Side-chain swaps in a minibinder against a Nitrososphaerota cyclase domain protein

The target was an adenylate/guanylate cyclase domain-containing protein from Nitrososphaerota, or possibly one domain of it: MTNNSKKDNNKVKIDNRLSVYQYDTSIKRAQDFLLNYVSSKISLVIIYVDIVGSTKMSMTLPVDKLVTIIRAFSHEISSVVESYGGYILKYVGDAVIAFFAPGFNRYLTAVRCAQKMINVIKNGINPILNNYDYPELSLRIGIDEGETVVVQSTYDKRSQIDIFGYVMNIAAKITSLTDPNKVSVGENVYKLLDPGIRTEFHELAYGTDEWKYINPDTGKLYKAYTLN

The starting binder had 83 residues: MSEELKKEIKEKFADYDPDDIEVDEDNNTAEISENASPSFKDALRQVIGYMIANGEISDDDEDNPVVALIKIKKEMKKIKKEK

This is the structural model for those sequences.
Amino acid sequence: MTNNSKKDNNKVKIDNRLSVYQYDTSIKRAQDFLLNYVSSKISLVIIYVDIVGSTKMSMTLPVDKLVTIIRAFSHEISSVVESYGGYILKYVGDAVIAFFAPGFNRYLTAVRCAQKMINVIKNGINPILNNYDYPELSLRIGIDEGETVVVQSTYDKRSQIDIFGYVMNIAAKITSLTDPNKVSVGENVYKLLDPGIRTEFHELAYGTDEWKYINPDTGKLYKAYTLN
Amino acid sequence: MSEELKKEIKEKFADYDPDDIEVDEDNNTAEISENASPSFKDALRQVIGYMIANGEISDDDEDNPVVALIKIKKEMKKIKKEK
Repeated sequence: MTNNSKKDNNKVKIDNRLSVYQYDTSIKRAQDFLLNYVSSKISLVIIYVDIVGSTKMSMTLPVDKLVTIIRAFSHEISSVVESYGGYILKYVGDAVIAFFAPGFNRYLTAVRCAQKMINVIKNGINPILNNYDYPELSLRIGIDEGETVVVQSTYDKRSQIDIFGYVMNIAAKITSLTDPNKVSVGENVYKLLDPGIRTEFHELAYGTDEWKYINPDTGKLYKAYTLN
Repeated sequence: MSEELKKEIKEKFADYDPDDIEVDEDNNTAEISENASPSFKDALRQVIGYMIANGEISDDDEDNPVVALIKIKKEMKKIKKEK
């Protein structure tokens, strides 16, 4: 039912991914949301998504292939985030940073969004890349929740709104420790998932030389969990 | 629809007009009015995402946006009755 028709639709998506306009629209949506919280605090769920082995790809691929891969990745991830009601904060090289606003079930929504990202790359984009002799993509995704401060930090003619908080560092670190095509969450997210959902995870093991963040609420090493 | 999702809809949509979701029951279609505010469209995307995550709608069915909009409009009408 879905094979050839879905493959053709994914090819059309790749052909359209060169549009810079879509990235600008995604950023504007997040900026408009954050404007309501400038100079105040808001608790956000952060999703940090990167391409496995992107440094090696940047050193070994022709520029035109690398650019095509980055654009396809960014476009596809942004589309998934927006379909789940999330926001694209920014694109950082080969990484996408997104967030979910406060609301019902945002922890589960972030986890399911991340699973969809992996599925779309694996089953939608990678078959198309293989047909055109591009390398396959693998993602790693880190998710955590924490307090952020919303700051409008530019001079008058160009306002830029960004967020600051230790959760940004934690999400990035969790991502770097996550195996290819896996989703990991920090304990702030894990503990708020329903018990049935938590059984889908196992604790991410890392040594003290890789991770030294102490949870201020427990006095113990901050824990992370990887979705099975 | 869970009671927690109904609470989220009540909270996010209290000040929006359910008639900005245009439902055609005879043809089983729904559209967001071109007059709907950008903030309403954004809130709809958020709730649709929550509905997908909760299994209220599938992310693979082309009719899912229609089903979601109809369900949301129904809940929004309940808010108006309670006021």

The site included the target's aromatic Y84, Y87 and F104 and its basic R29, R112 and K116. The binder's first helix lay against F104, its second made most of the contacts, and the following loop reached K116. Every structure and binding outcome here was computed rather than measured. Each mutant was built on and compared with the best design so far, called the parent sequence.

The I52K, E56D, D59P mutant was predicted to bind better and became the parent sequence. On the binder's second helix, K52 still lay against target Y84, as isoleucine had, and added a hydrogen bond to the S83 backbone. Lysine's long stem and polar tip probably suited that double job. In the binder's loop, P59 gave up a hydrogen bond to target Y84 and a salt bridge to K116, while position 56 had no lasting contact either way.

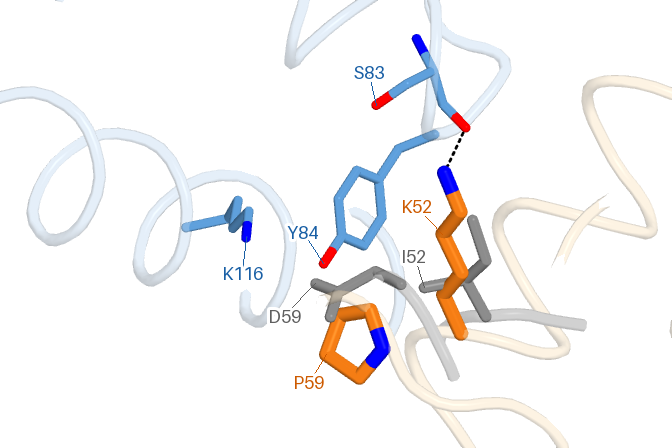
D59P and I52K near target S83, Y84 and K116, with old side chains gray, new ones orange and target residues blue. Throughout, dashed lines are the polar contacts of just the one model drawn; the text counts only contacts that most of the models share.

Against the parent sequence, R45Y, G49M, Y50K, P59V came out far weaker in the prediction, with no reliable placement on the target. Binder Y50 had rested on target F104 and N105, and G49 had grazed S83, Y84 and T109. Losing the ring or crowding the glycine's space could each have been responsible.

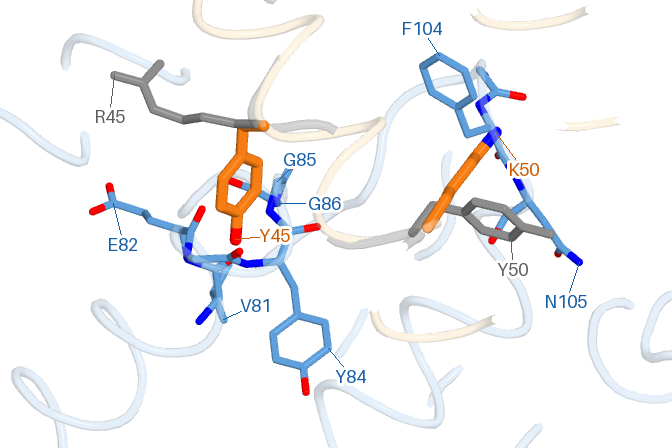
R45Y and Y50K laid onto the earlier design's pose, with target residues including Y84, F104 and N105.

Next came I9M, G49L, K52F, predicted to bind far more weakly. No dependable complex emerged. Leucine again added bulk at binder position 49, and a phenylalanine side chain could not supply K52's hydrogen bond to target S83. Binder I9 had made no lasting contact.

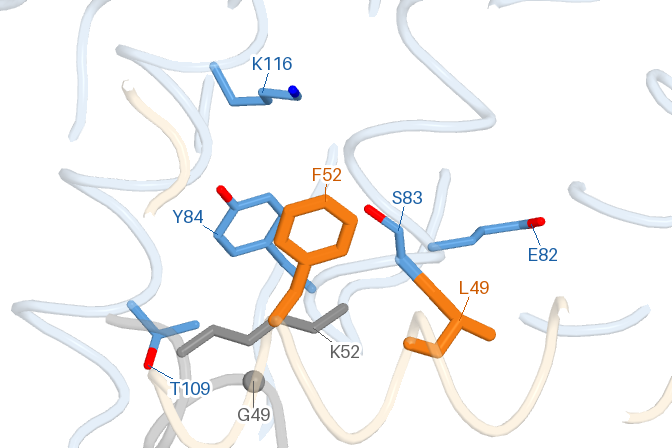
K52F and G49L with target S83, Y84 and T109.

With E8T, F13Y, A53E, predicted binding fell sharply and the binder's position became uncertain. Binder A53 had nestled against target L108, T109 and R112, so glutamate may have been too large, despite the positive charge nearby. E8T also altered a contact with target F104.

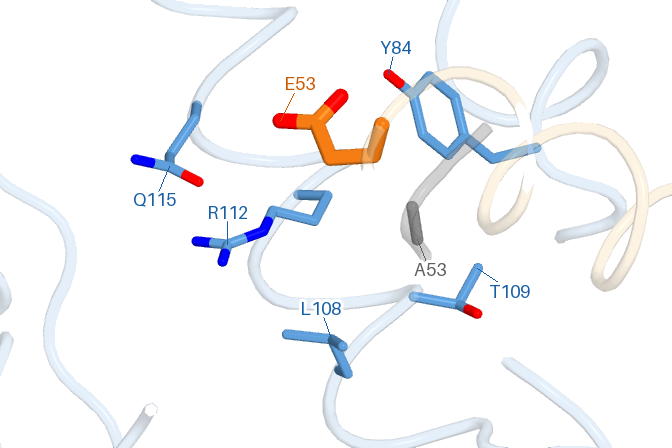
A53E with target L108, T109 and R112.

Modelling suggested that L5P, Q46N, Y50W, A53S loosened binding greatly, leaving no convincing complex. Proline could have disturbed the binder's first helix, where L5 had met target F104. Tryptophan enlarged another F104 partner, and serine put a hydroxyl where alanine had touched the nonpolar target L108.

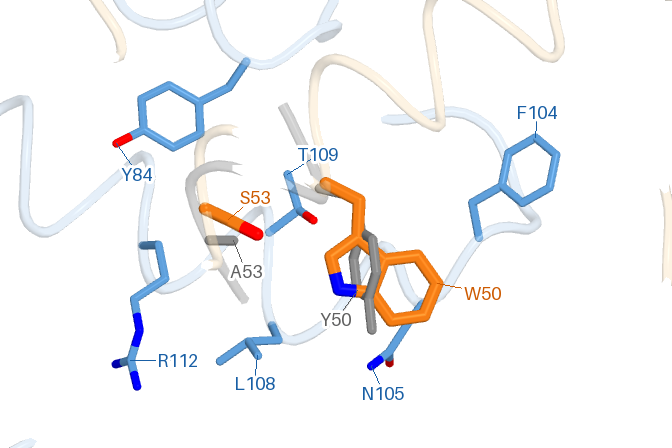
A53S and Y50W with target F104, N105, L108 and T109.

The computed consequence of D42E, R45K, G49D was a large loss, again without a trustworthy placement. The first two swaps conserved charge, though lengthening binder D42 might have upset its hydrogen bond to target Y87. The third added both size and charge at G49, which probably had little room.

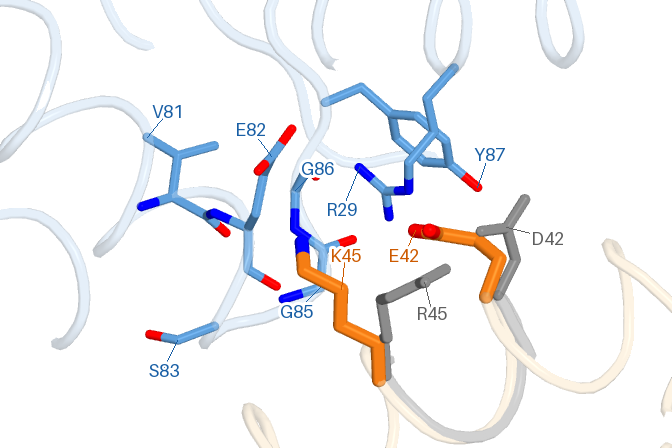
R45K and D42E laid onto the earlier design's pose, with target residues including R29 and Y87.

The L5T, E8G, D42H, Q46S mutant was predicted to bind far better and became the parent sequence. On the binder's second helix, H42 kept the hydrogen bond to target Y87, added one to the P102 backbone, and lay against F33, Y87 and A101. A ring that can hydrogen bond plausibly suited this aromatic corner. Binder S46 bonded to the target's F104 backbone, where glutamine had only brushed nearby residues. T5 and G8 reduced the first helix's contact with F104.

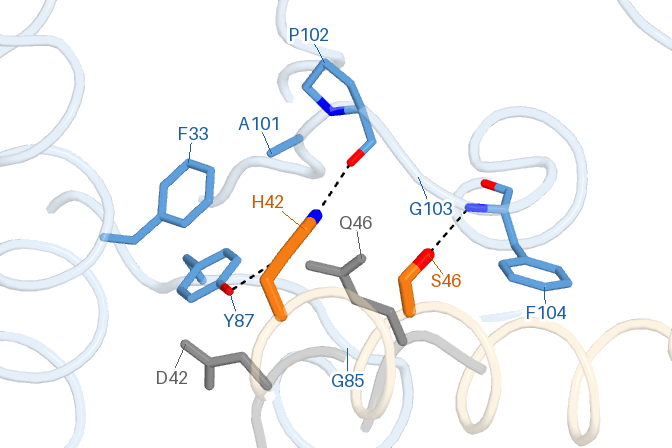
D42H and Q46S with target F33, Y87, A101, P102 and F104.

Compared with that parent sequence, V47N, K52E, D60T was computed to be far weaker, with no settled binding position. Asparagine put a polar group at a nonpolar contact with target F104. Glutamate could not donate lysine's hydrogen bond to the target's S83 backbone, and threonine removed the charge that had paired with target K116.

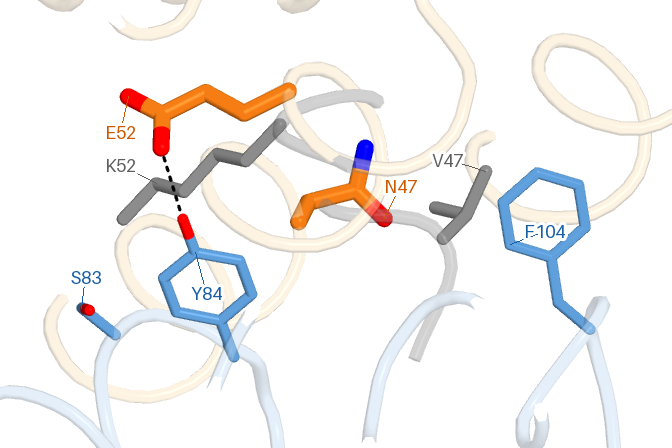
K52E and V47N with target S83, Y84 and F104.

H42D, R45K, K52R followed and was predicted to bind more weakly. Restored to aspartate, binder position 42 only skimmed target R29 and Y87, and S46 lost its hydrogen bond too. Binder R52 kept lysine's contacts, while K45 stayed near target R29 without resting on it. Losing histidine seemed the likeliest cause.

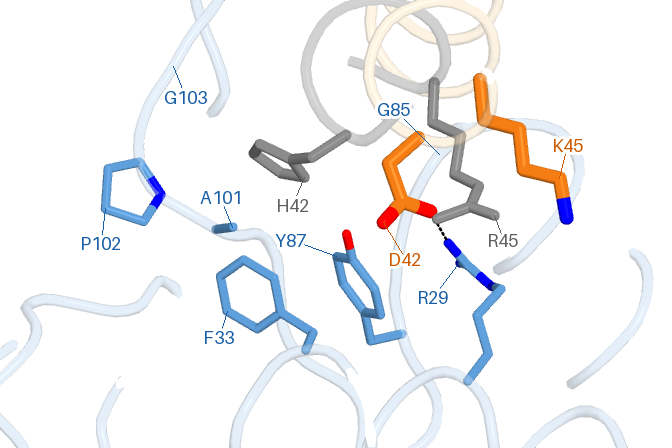
H42D and R45K with target R29, F33, Y87 and P102.

With I9V, P38N, I48F, expected binding went down. All three binder positions had only marginal contacts, which explained little. Elsewhere, binder H42 lost touch with target A101 and D60 lost its salt bridge to K116, although binder R45 gained a hydrogen bond to the target's G86 backbone.

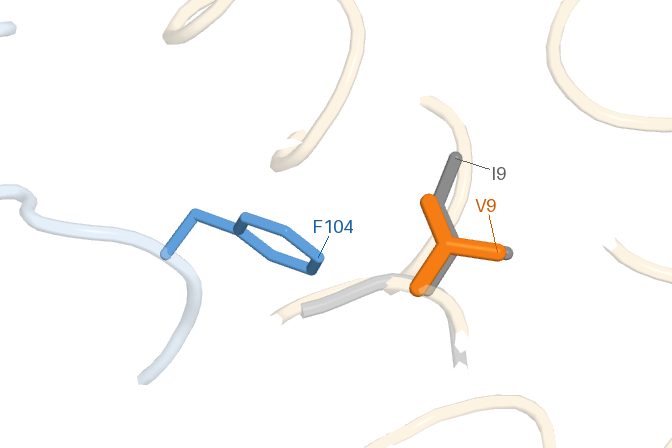
I9V with target F104.

The modelled complex suggested that I9M, F13L, P59Y, D60S loosened binding. None of the new side chains held a lasting contact. Binder F13 had leaned on target F104 and D60 had paired with K116, so the loss of an aromatic contact and a salt bridge probably contributed.

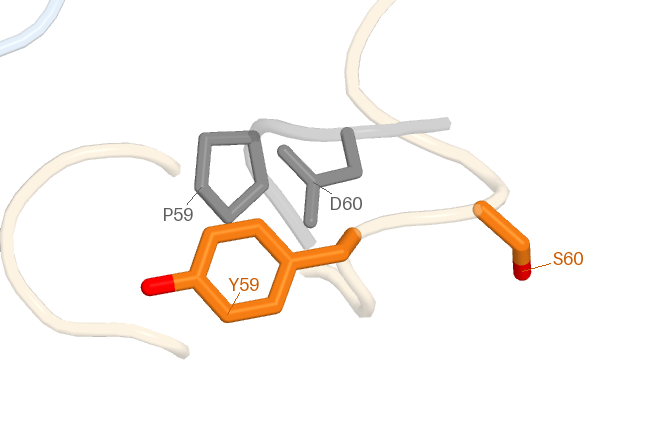
P59Y and D60S, with the old binder laid onto the new pose and no target residue close enough to draw.

For F13L, R45A, P59L, the predicted result was a loss. Leucine again failed to replace binder F13 against target F104, and A45 left target R29, only brushing Y84 and G85. Binder V47's contact with F104 and D60's salt bridge also disappeared, though neither residue was swapped.

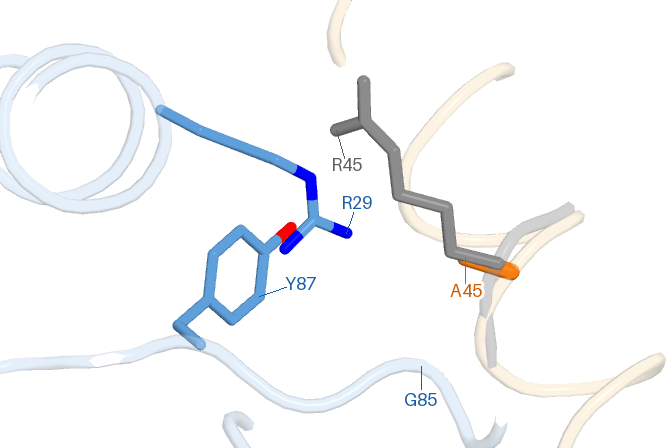
R45A with target R29, G85 and Y87.

The R45N, Y50M, K52H mutant was predicted to bind far worse and could not be placed reliably. Methionine removed the ring beside target F104 and N105, and histidine may have lacked lysine's reach to S83. Removing the positive charge near target R29 did not rescue the combination.

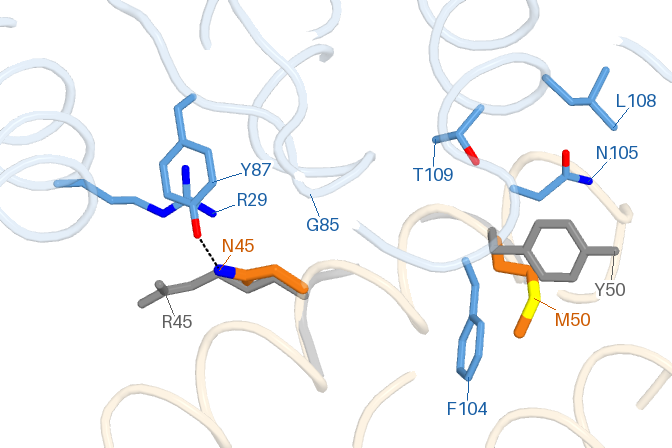
R45N and Y50M with target R29, Y87, F104 and N105.

Relative to the parent sequence, T5K, R45Q, P59W was modelled as far weaker. Binder Q45 replaced a like-charge encounter with target R29 by a hydrogen bond, ordinarily an attractive trade. Binder K5 and W59 made only glancing contacts, and H42 lost target A101. These changes did not explain so large a drop.

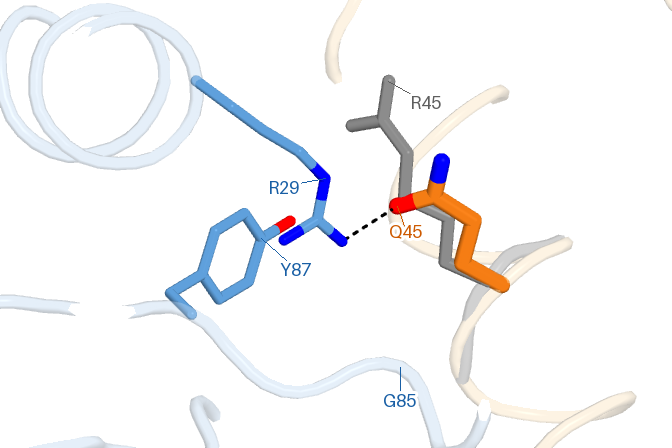
R45Q with target R29, G85 and Y87.

Then came T5K, F13W, E62L, expected to bind far more weakly and yielding no credible complex. Tryptophan may have been too bulky where binder F13 met target F104. However, T5K had also appeared in the previous large loss, so it remained a suspect. Binder E62 had made no lasting contact.

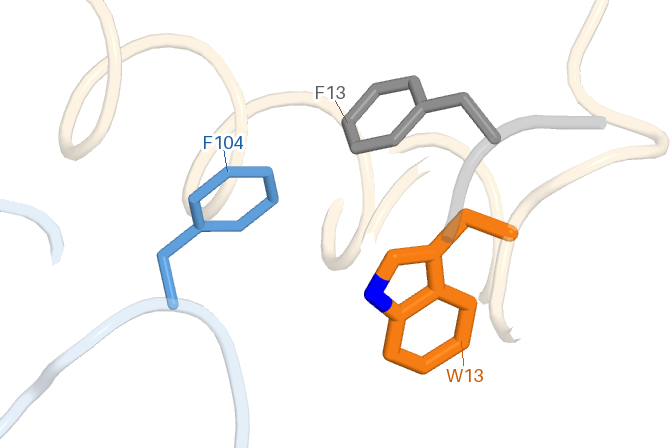
F13W laid onto the earlier design's pose, with target F104.

With I9V, V47M, K83Q, predicted binding went up, and these swaps were kept. Binder M47 lay against target F104 as valine had, perhaps fitting the ring better with its longer, flexible chain. V9 and Q83 had no lasting contacts. Binder E4 and E11 gained contact with F104 while F13 lost it, suggesting a rearrangement around that ring.

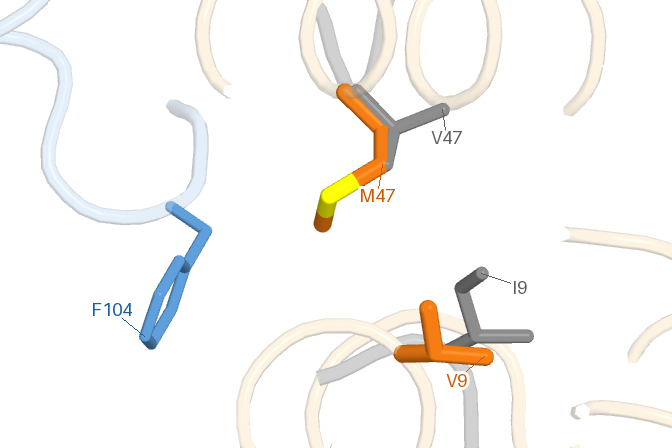
V47M and I9V with target F104.

That mutant was the best overall, with a confidently modelled interface and far better predicted binding than the start. It carried L5T, E8G, I9V, D42H, Q46S, V47M, I52K, E56D, D59P and K83Q: MSEETKKGVKEKFADYDPDDIEVDEDNNTAEISENASPSFKHALRSMIGYMKANGDISPDDEDNPVVALIKIKKEMKKIKKEQ

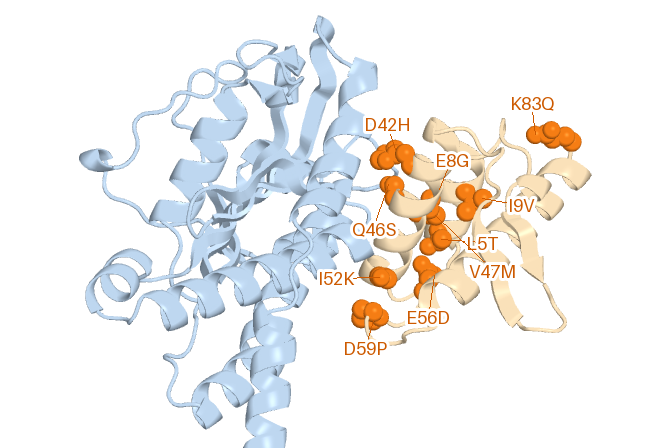
The final complex, with the target pale blue, the binder pale orange and side chains that differ from the start as orange spheres.

Since no swap was tried alone, the preferences at each position are inferences. The predictions favored an interface carried by the binder's second helix: histidine at 42 against target F33, Y87 and P102, methionine at 47 and tyrosine at 50 against F104, and lysine at 52 spanning Y84 and the S83 backbone. Serine at 46 accompanied the large gain. Arginine at 45 was favored despite nearby target R29, and ended up hydrogen bonded to Y87 and the G86 backbone. At the edges, binder E4, E11 and K12 helped enclose target F104, and an acidic residue at 60 paired with K116.

The predictions disfavored every mutant that enlarged binder G49 or A53, or replaced R45, Y50 or D60. The same went for those with asparagine at 47, or an acidic or aromatic residue at 52. Overall, they favored small residues where the helix ran close to the target, nonpolar surface around F104, and side chains able to hydrogen bond to the target's exposed backbone.